Designing a minibinder for Regulator of G-protein signaling 1

The target is Regulator of G-protein signaling 1 from Elapidae.

Target sequence: FGTHCFWYSSYLLEPINYEQREAFREFLKSEFSDENIEFWLACEDYRKTQADCLHSKAEKIYQEFVKLDAKKQVNIDFHVRKSVAKKVQDPTPSSFDEVQRLIYVLMERDSYPRFLKSQHYHNLLNKVQSNCLK

Starting binder sequence: MVSRELRRRIRRLFDTLDEDDLIEELRFAIRQNRKVVKKIEKIANNGKGHEPALAYYSRQRRELIYMIRELLERLAD

This is the structural model for those sequences.
Amino acid sequence: FGTHCFWYSSYLLEPINYEQREAFREFLKSEFSDENIEFWLACEDYRKTQADCLHSKAEKIYQEFVKLDAKKQVNIDFHVRKSVAKKVQDPTPSSFDEVQRLIYVLMERDSYPRFLKSQHYHNLLNKVQSNCLK
Amino acid sequence: MVSRELRRRIRRLFDTLDEDDLIEELRFAIRQNRKVVKKIEKIANNGKGHEPALAYYSRQRRELIYMIRELLERLAD
């Protein structure tokens, strides 16, 4: 159902997944909103982090993407920002799961429909089609 | 134009915040508005083919301006 994302497939070959993700990342750069996918990817990496590194990585993510004057601050609601600030002080592997899902939903509802109509997406389709004919 | 539903949700939230939280949300909204203005300027300077993105950010800017007005009103009390 909604668990399959266009850039995150459990089955697809890595070159295809990489090209889809990079095309979407380039599209987000053209809209000056690539902080959303960068945040999502940082949360993915965080989930795989060893227990003794969780606190330092959680703090880095908070400072880069969430705190008031973060350079890559993502646009998330007041209560979500407060919740993340608390979780960073005693983090677990799942501390960013909820906010990561909210950012994914944001991209899926706003950015992704525009991406599907963009030249970035059409160029991706042409590249994939050409490779399949070889 | 900000929808009636969104205006209602914003007012409900701000009515529950104390002064320190109102100030924090005001600073957040001002920073986000500055970012959105810069995005609009950059997209407009890149020329044609960007009308959907401009419409999206223009709507975001109207929402942020509404939030700033509501926050300033409550802080003036």
């Amino acid at each position: 159902f909604g668990t399959h994302c266009f850039w995150y497939s459990s089955y697809l070959l890595e070159p295809i997944n990489y090209e889809q993700r990079e095309a979407f990342r380039e599209f987000l750069k053209s809209e000056f909103s690539d902080e959303n996918i960068e945040f999502w990817l940082a949360c993915e990496d965080y989930r795989k982090t060893q227990a003794d590194c969780l606190h330092s990585k959680a703090e880095k993510i908070y400072q880069e993407f969430v705190k008031l004057d973060a350079k890559k601050q993502v646009n998330i609601d007041f209560h979500v920002r407060k919740s993340v600030a608390k979780k960073v002080q005693d983090p677990t592997p799942s501390s960013f799961d909820e906010v990561q899902r909210l950012i994914y939903v944001l991209m899926e509802r706003d950015s992704y429909p525009r991406f599907l109509k963009s030249q970035h997406y059409h160029n991706l389709l042409n590249k994939v089609q050409s490779n399949c004919l070889k | 134009m900000v929808s009636r539903e969104l205006r209602r949700r914003i007012r409900r939230l701000f009515d529950t915040l104390d002064e320190d939280d109102l100030i924090e949300e005001l600073r957040f909204a001002i920073r986000q508005n500055r970012k959105v203005v810069k995005k609009i300027e950059k997209i407009a300077n890149n020329g044609k083919g960007h009308e959907p993105a401009l419409a999206y950010y223009s709507r975001q800017r109207r929402e942020l301006i509404y939030m700033i007005r509501e926050l300033l009103e409550r802080l003036a009390d």

Every structure and binding outcome here is a computer prediction, with nothing measured in an assay.

1. The predicted effect of L13Q on binding is neutral. In the starting design, our first baseline, L13 of the binder's first helix rests against target H79. The more polar glutamine only grazes target D77, F78 and H79. Elsewhere, binder E24 reaches target F78, while binder K39 and Y57 lose hydrogen bonds to the target backbone. The leucine contact appears dispensable, but the baseline stays.

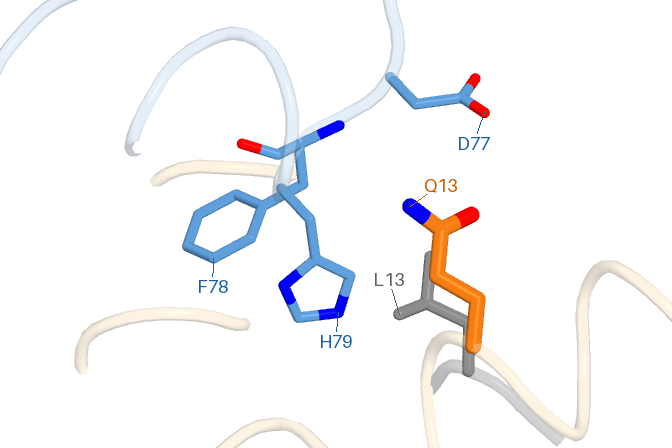
L13Q near target D77, F78 and H79, with the old side chain gray, the new one orange and target residues blue. In every panel, a dashed line is a polar contact in that particular model; the text follows the consensus of the predictions, so the two can differ.

2. With D21E+E25D on the binder, predicted affinity falls far below the baseline. Both original residues lie in helix 2 and lean on target F78, and E25 also forms a salt bridge with target R81. The candidate has no reliable binding pose. Since both swaps preserve charge, length may be the issue: aspartate is one methylene shorter than glutamate. Either swap could be responsible.

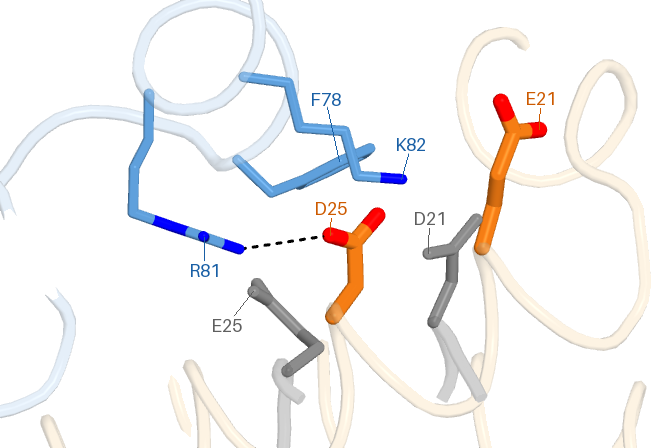
D21E+E25D with target F78, R81 and K82.

3. For E25D+K42R, modelled target engagement is greatly reduced. Binder K42, farther along helix 2, normally lies against target F32, but this candidate cannot be placed with confidence. E25D is shared with the previous candidate, which suggests that a shortened acid serves target F78 and R81 poorly, although it is again accompanied by another swap.

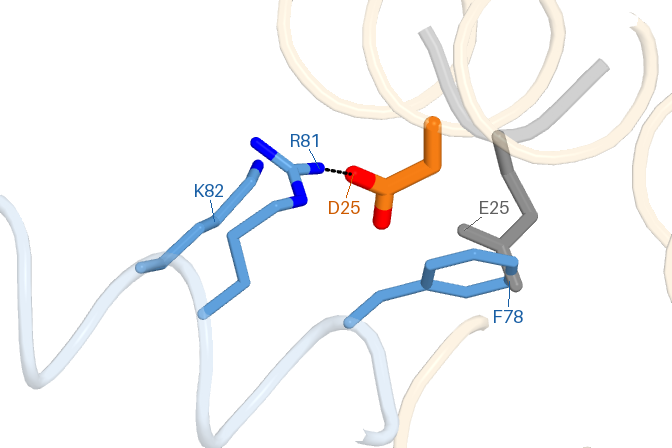
E25D beside target F78, R81 and K82.

4. E24W+Q60N is predicted to weaken binding. In the baseline, binder E24 in helix 2 forms a salt bridge with target K82, and Q60 in helix 3 just brushes target N75. Tryptophan removes the charge and adds a bulky ring, while asparagine shortens the amide side chain. With no trustworthy pose and two simultaneous swaps, the cause remains open.

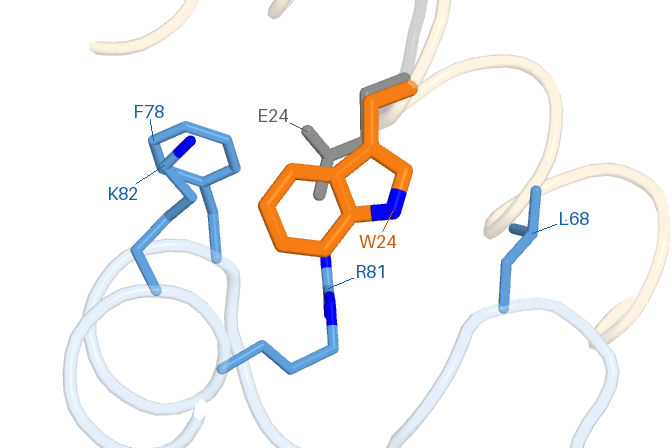
E24W among target L68, F78, R81 and K82.

5. The I43F candidate is modelled as neither stronger nor weaker than the baseline. Binder I43, near the end of helix 2, touches target F32. Phenylalanine keeps that contact and extends to target E31, and binder L13 picks up target F78. There is evidently room for an aromatic ring, but additional contact does not automatically improve a design.

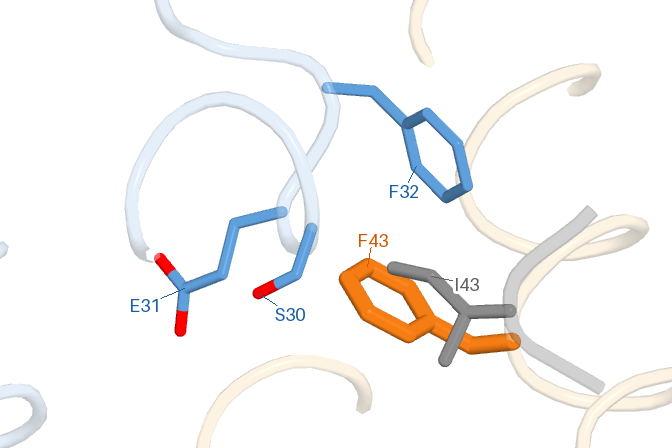
I43F next to target S30, E31 and F32.

6. What K39R+H50M produces is tighter predicted binding, and it becomes the baseline. Binder K39 in helix 2 lies against target F32, hydrogen-bonds to its backbone and forms a salt bridge with target E35. Arginine keeps all of this and also touches target S33, plausibly thanks to its broad guanidinium group. In the following binder loop, H50 has no steady contact, whereas M50 skims target S30. Binder P52 also meets target R114. The gain belongs to the pair, since neither swap is tested alone.

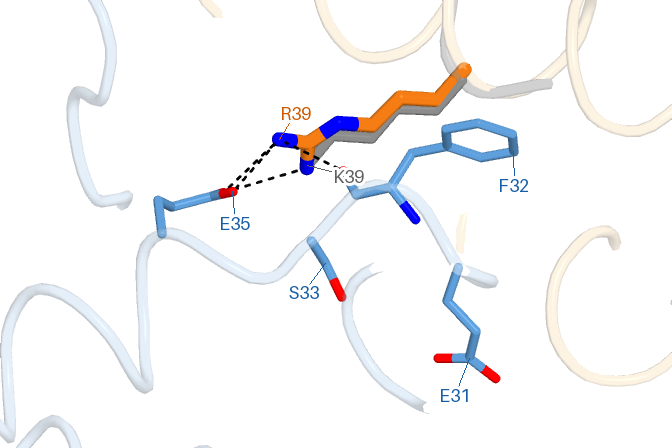
K39R with target E31, F32, S33 and E35.

7. The computed effect of R27E+R31K is neutral. Both positions are in helix 2, facing a target loop. Binder position 27 touches target L68 despite the charge reversal. Binder R31 lies along target L68 and D69 and hydrogen-bonds to their backbone; lysine trades this for a salt bridge with D69. One kind of polar interaction may be compensating for another, and the baseline is kept.

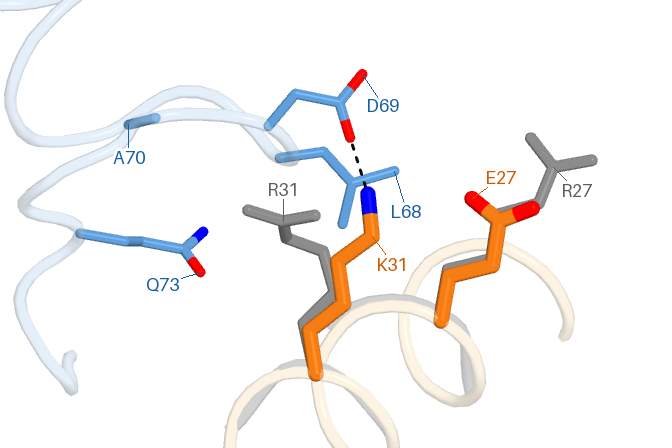
R27E+R31K facing target L68, D69, A70 and Q73.

8. With E24V on the binder, predicted affinity matches the baseline. The salt bridge to target K82 disappears, and valine makes only glancing contact with target L68. The bridge is therefore not indispensable in this setting, though the contacts do not show what makes up for it. E24 is retained.

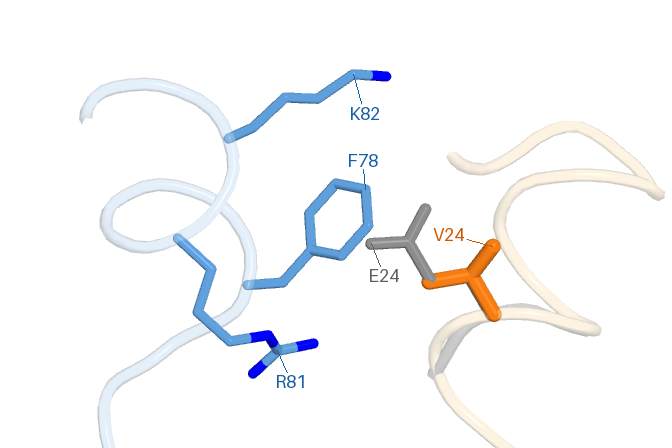
E24V near target F78, R81 and K82.

9. For I43L, modelled engagement is comparable to the baseline. Leucine sits against target F32 just as isoleucine does. The two have the same size and differ in branching, so together with candidate 5 this suggests that the site accepts hydrophobic side chains of varied shape.

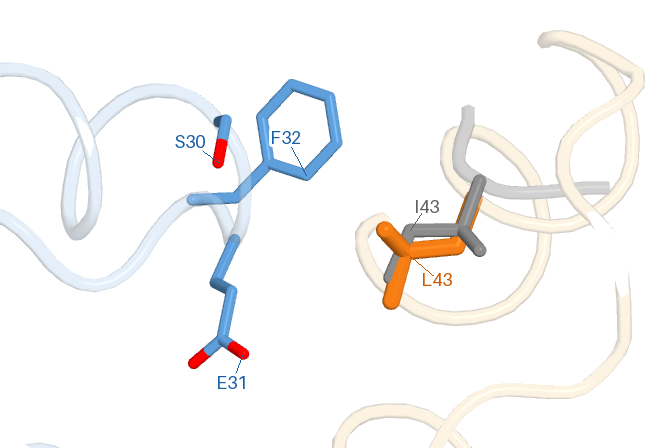
I43L beside target S30, E31 and F32.

10. R27H is expected to leave binding as it is. Histidine preserves the contact with target L68, and binder Y57 gains a hydrogen bond to target S33. Arginine, glutamate and histidine all manage to touch L68 from this position, which implies that the contact depends little on charge.

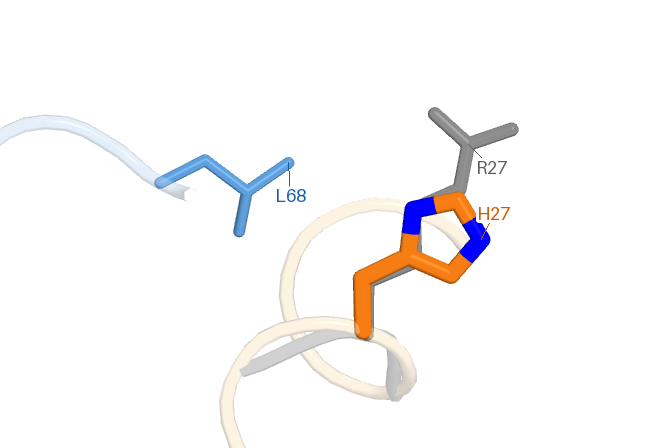
R27H alongside target L68.

11. Built from the baseline, E25L+K42Y is a far weaker binder in the prediction. No dependable pose emerges. Leucine could in principle cover target F78, but it cannot replace the salt bridge from binder E25 to target R81. Tyrosine meanwhile replaces the flexible lysine beside target F32 with a rigid ring. Position 25 is the common thread with candidates 2 and 3, though K42Y may contribute.

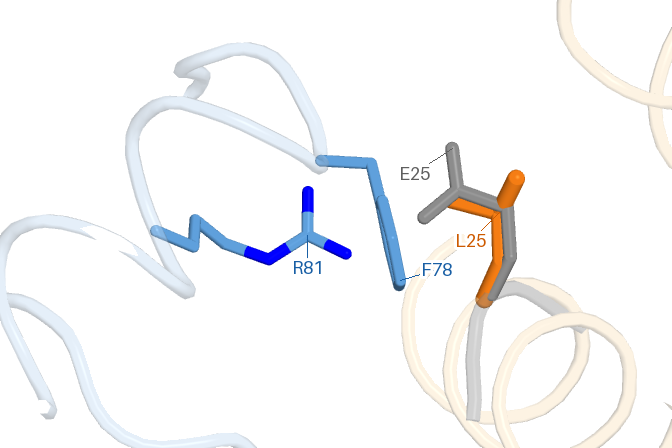
E25L laid onto the earlier design's pose, with target F78 and R81.

12. A53S yields tighter modelled binding and is carried forward into the baseline. Binder A53 in helix 3 touches target E31; serine keeps the contact and adds a hydrogen bond. Nearby, binder I43 reaches E31, and binder Y57 exchanges its bond to the E31 backbone for hydrogen bonds to the E31 side chain and target S33. Binder P52 loses touch with target R114. The likely lesson is that a small hydroxyl can satisfy a neighboring carboxylate while adding little bulk.

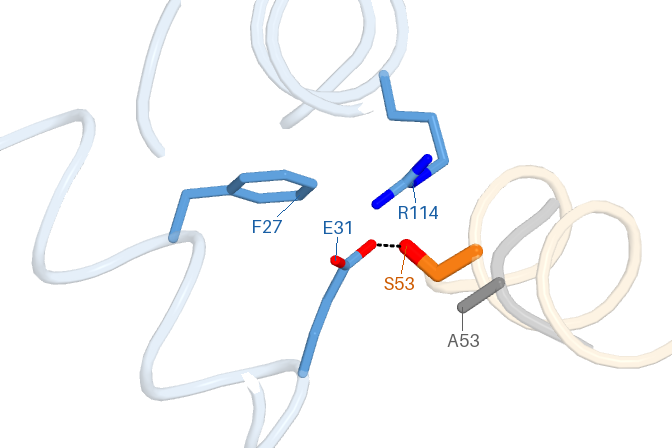
A53S with target F27, E31 and R114.

13. The predicted effect of T16I+E24Q is detrimental. Binder position 16, in helix 1, has no lasting target contact with either residue. Glutamine at 24 loses the salt bridge to target K82 and only brushes target L68. Binder D21 takes over the bridge and binder L13 reaches target F78, yet the candidate still falls behind. The lost charge may matter, but valine was tolerated here and T16I could also play a part.

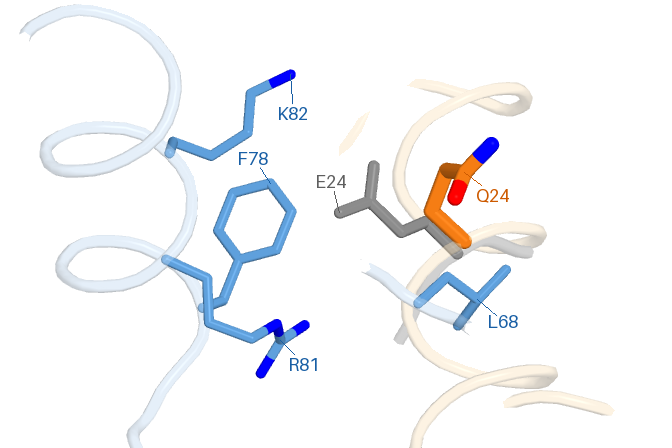
E24Q among target L68, F78, R81 and K82.

14. With Q32P+S53N on the binder, computed affinity drops sharply. Binder Q32, in the middle of helix 2, normally hydrogen-bonds to target Q73 and touches N75, while binder S53 bonds to target E31. The candidate has no convincing pose. Proline lacks a backbone amide hydrogen and may distort the helix, and asparagine may be too large for the serine's place. The two effects cannot be separated.

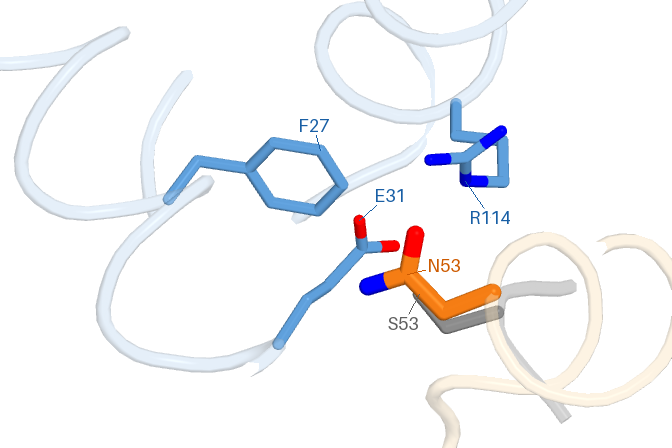
S53N superimposed on the earlier design's pose, with target F27, E31 and R114.

15. For K42R+I43M, predicted engagement is on a par with the baseline, which stands. Arginine still lies against target F32, and methionine keeps the isoleucine's contacts with target E31 and F32. Position 43 again accepts another hydrophobic residue. The tolerance of K42R here also strengthens the inference that E25D caused the loss in candidate 3.

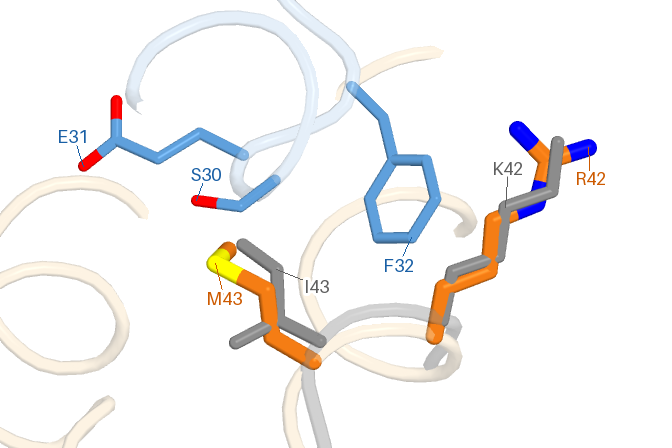
K42R+I43M beside target S30, E31 and F32.

16. What E24A does in the model is weaken binding. As in candidate 13, the new residue merely grazes target L68, binder D21 inherits the salt bridge to target K82, and binder L13 meets target F78. This time the swap stands alone, so the cost belongs to position 24. Yet valine also removed the charge without a penalty, on the baseline before A53S. The contacts do not explain the difference.

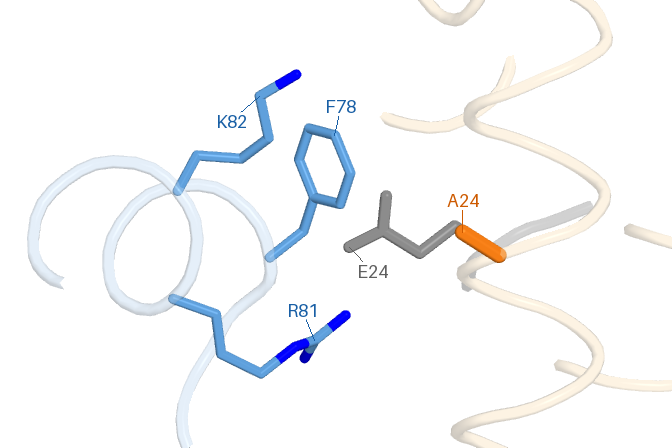
E24A near target F78, R81 and K82.

17. The F28L+Q32L candidate is predicted to be a much weaker binder than the baseline. Binder F28, central in helix 2, nestles against target Q73, N75 and R81; leucine makes only faint contact with target L68, Q73 and R81. Binder L32 still touches N75 but cannot hydrogen-bond to Q73. Binder E24 gains target L68 and a salt bridge to R81, binder L13 gains target F78, and binder I43 loses target E31. The new contacts apparently cannot offset losing both the ring and the amide.

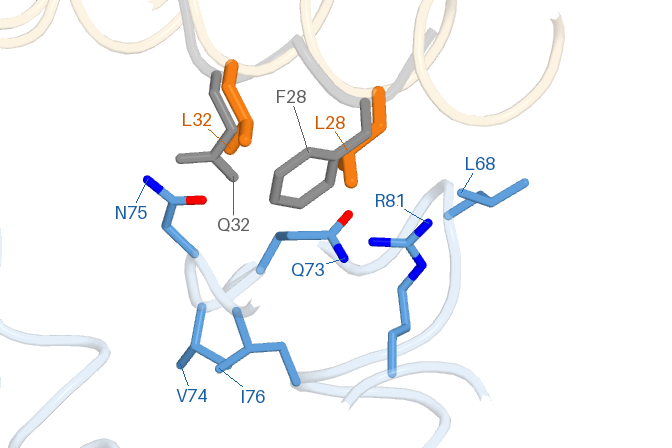
F28L+Q32L with target L68, Q73, N75 and R81.

18. T16D+F28I produces far weaker predicted binding. Binder position 16 again has no steady target contact. Isoleucine at 28 touches target L68 and R81 but gives up Q73 and N75. Binder Q32 also loses N75, and binder L13 loses target H79, although binder E24 now pairs with R81 and binder R31 hydrogen-bonds to Q73. With candidate 17, this suggests that a branched aliphatic side chain cannot replace the flat phenyl ring, though T16D might also disturb helix 1.

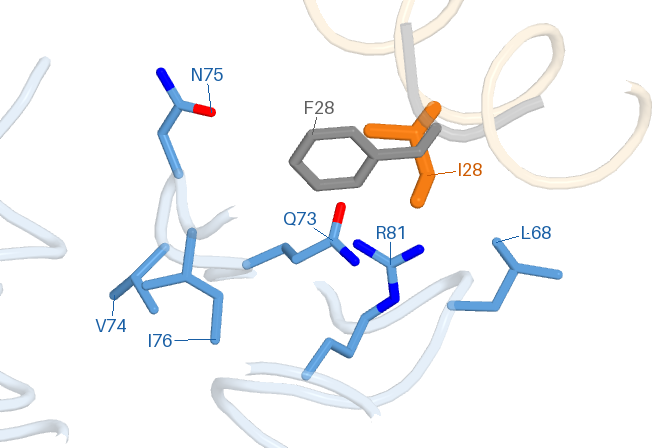
F28I among target L68, Q73, N75 and R81.

19. The predicted effect of R31Y+Y57F is favorable, and the pair enters the baseline. Binder R31 touches target D69 and hydrogen-bonds to the L68 backbone. Tyrosine instead spreads across target D69, A70 and Q73 and bonds to the backbone of D69 and A70, so its ring and hydroxyl both seem useful against this loop. In helix 3, F57 gives up the tyrosine's hydrogen bonds to target E31 and S33 but lies against both residues. Binder R39 also reaches target E31. Neither swap can be credited separately.

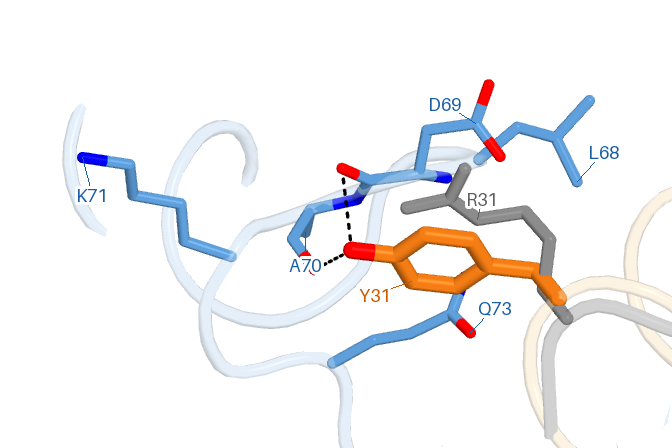
R31Y facing target L68, D69, A70, K71 and Q73.

The best design overall is candidate 19, which carries R31Y+K39R+H50M+A53S+Y57F. It has a confidently modelled interface and is predicted to bind far better than the starting design.

Final binder sequence: MVSRELRRRIRRLFDTLDEDDLIEELRFAIYQNRKVVKRIEKIANNGKGMEPSLAYFSRQRRELIYMIRELLERLAD

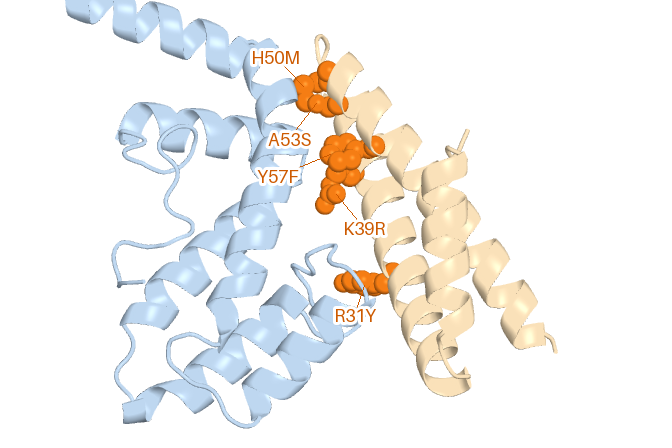
The whole final complex, with the target pale blue, the binder pale orange and side chains that differ from the start as orange spheres.

What does this target want from a binder? The predictions favor a helix 2 that spans two patches. At the patch running from target L68 to K82, they favor glutamate at binder position 25 for F78 and R81, phenylalanine at 28 for Q73, N75 and R81, and glutamine at 32 to hydrogen-bond to Q73. The evidence for each comes from paired swaps. Tyrosine at binder position 31 appears to suit the target loop around D69 and A70, and glutamate is the safest choice at 24, opposite target K82.

At the patch from target E31 to E35, the predictions favor a small hydrogen-bond donor at binder position 53, where serine has the support of a single swap. Arginine at 39, methionine at 50 and phenylalanine at 57 are favored as members of their pairs. There is more freedom at binder position 43, which accepts several hydrophobic residues, at 42, which takes lysine or arginine, and at 13 and 27.

The predictions argue against shortening or neutralizing binder E25, replacing F28 with a branched aliphatic residue, trimming E24 to alanine, or placing proline in the middle of helix 2.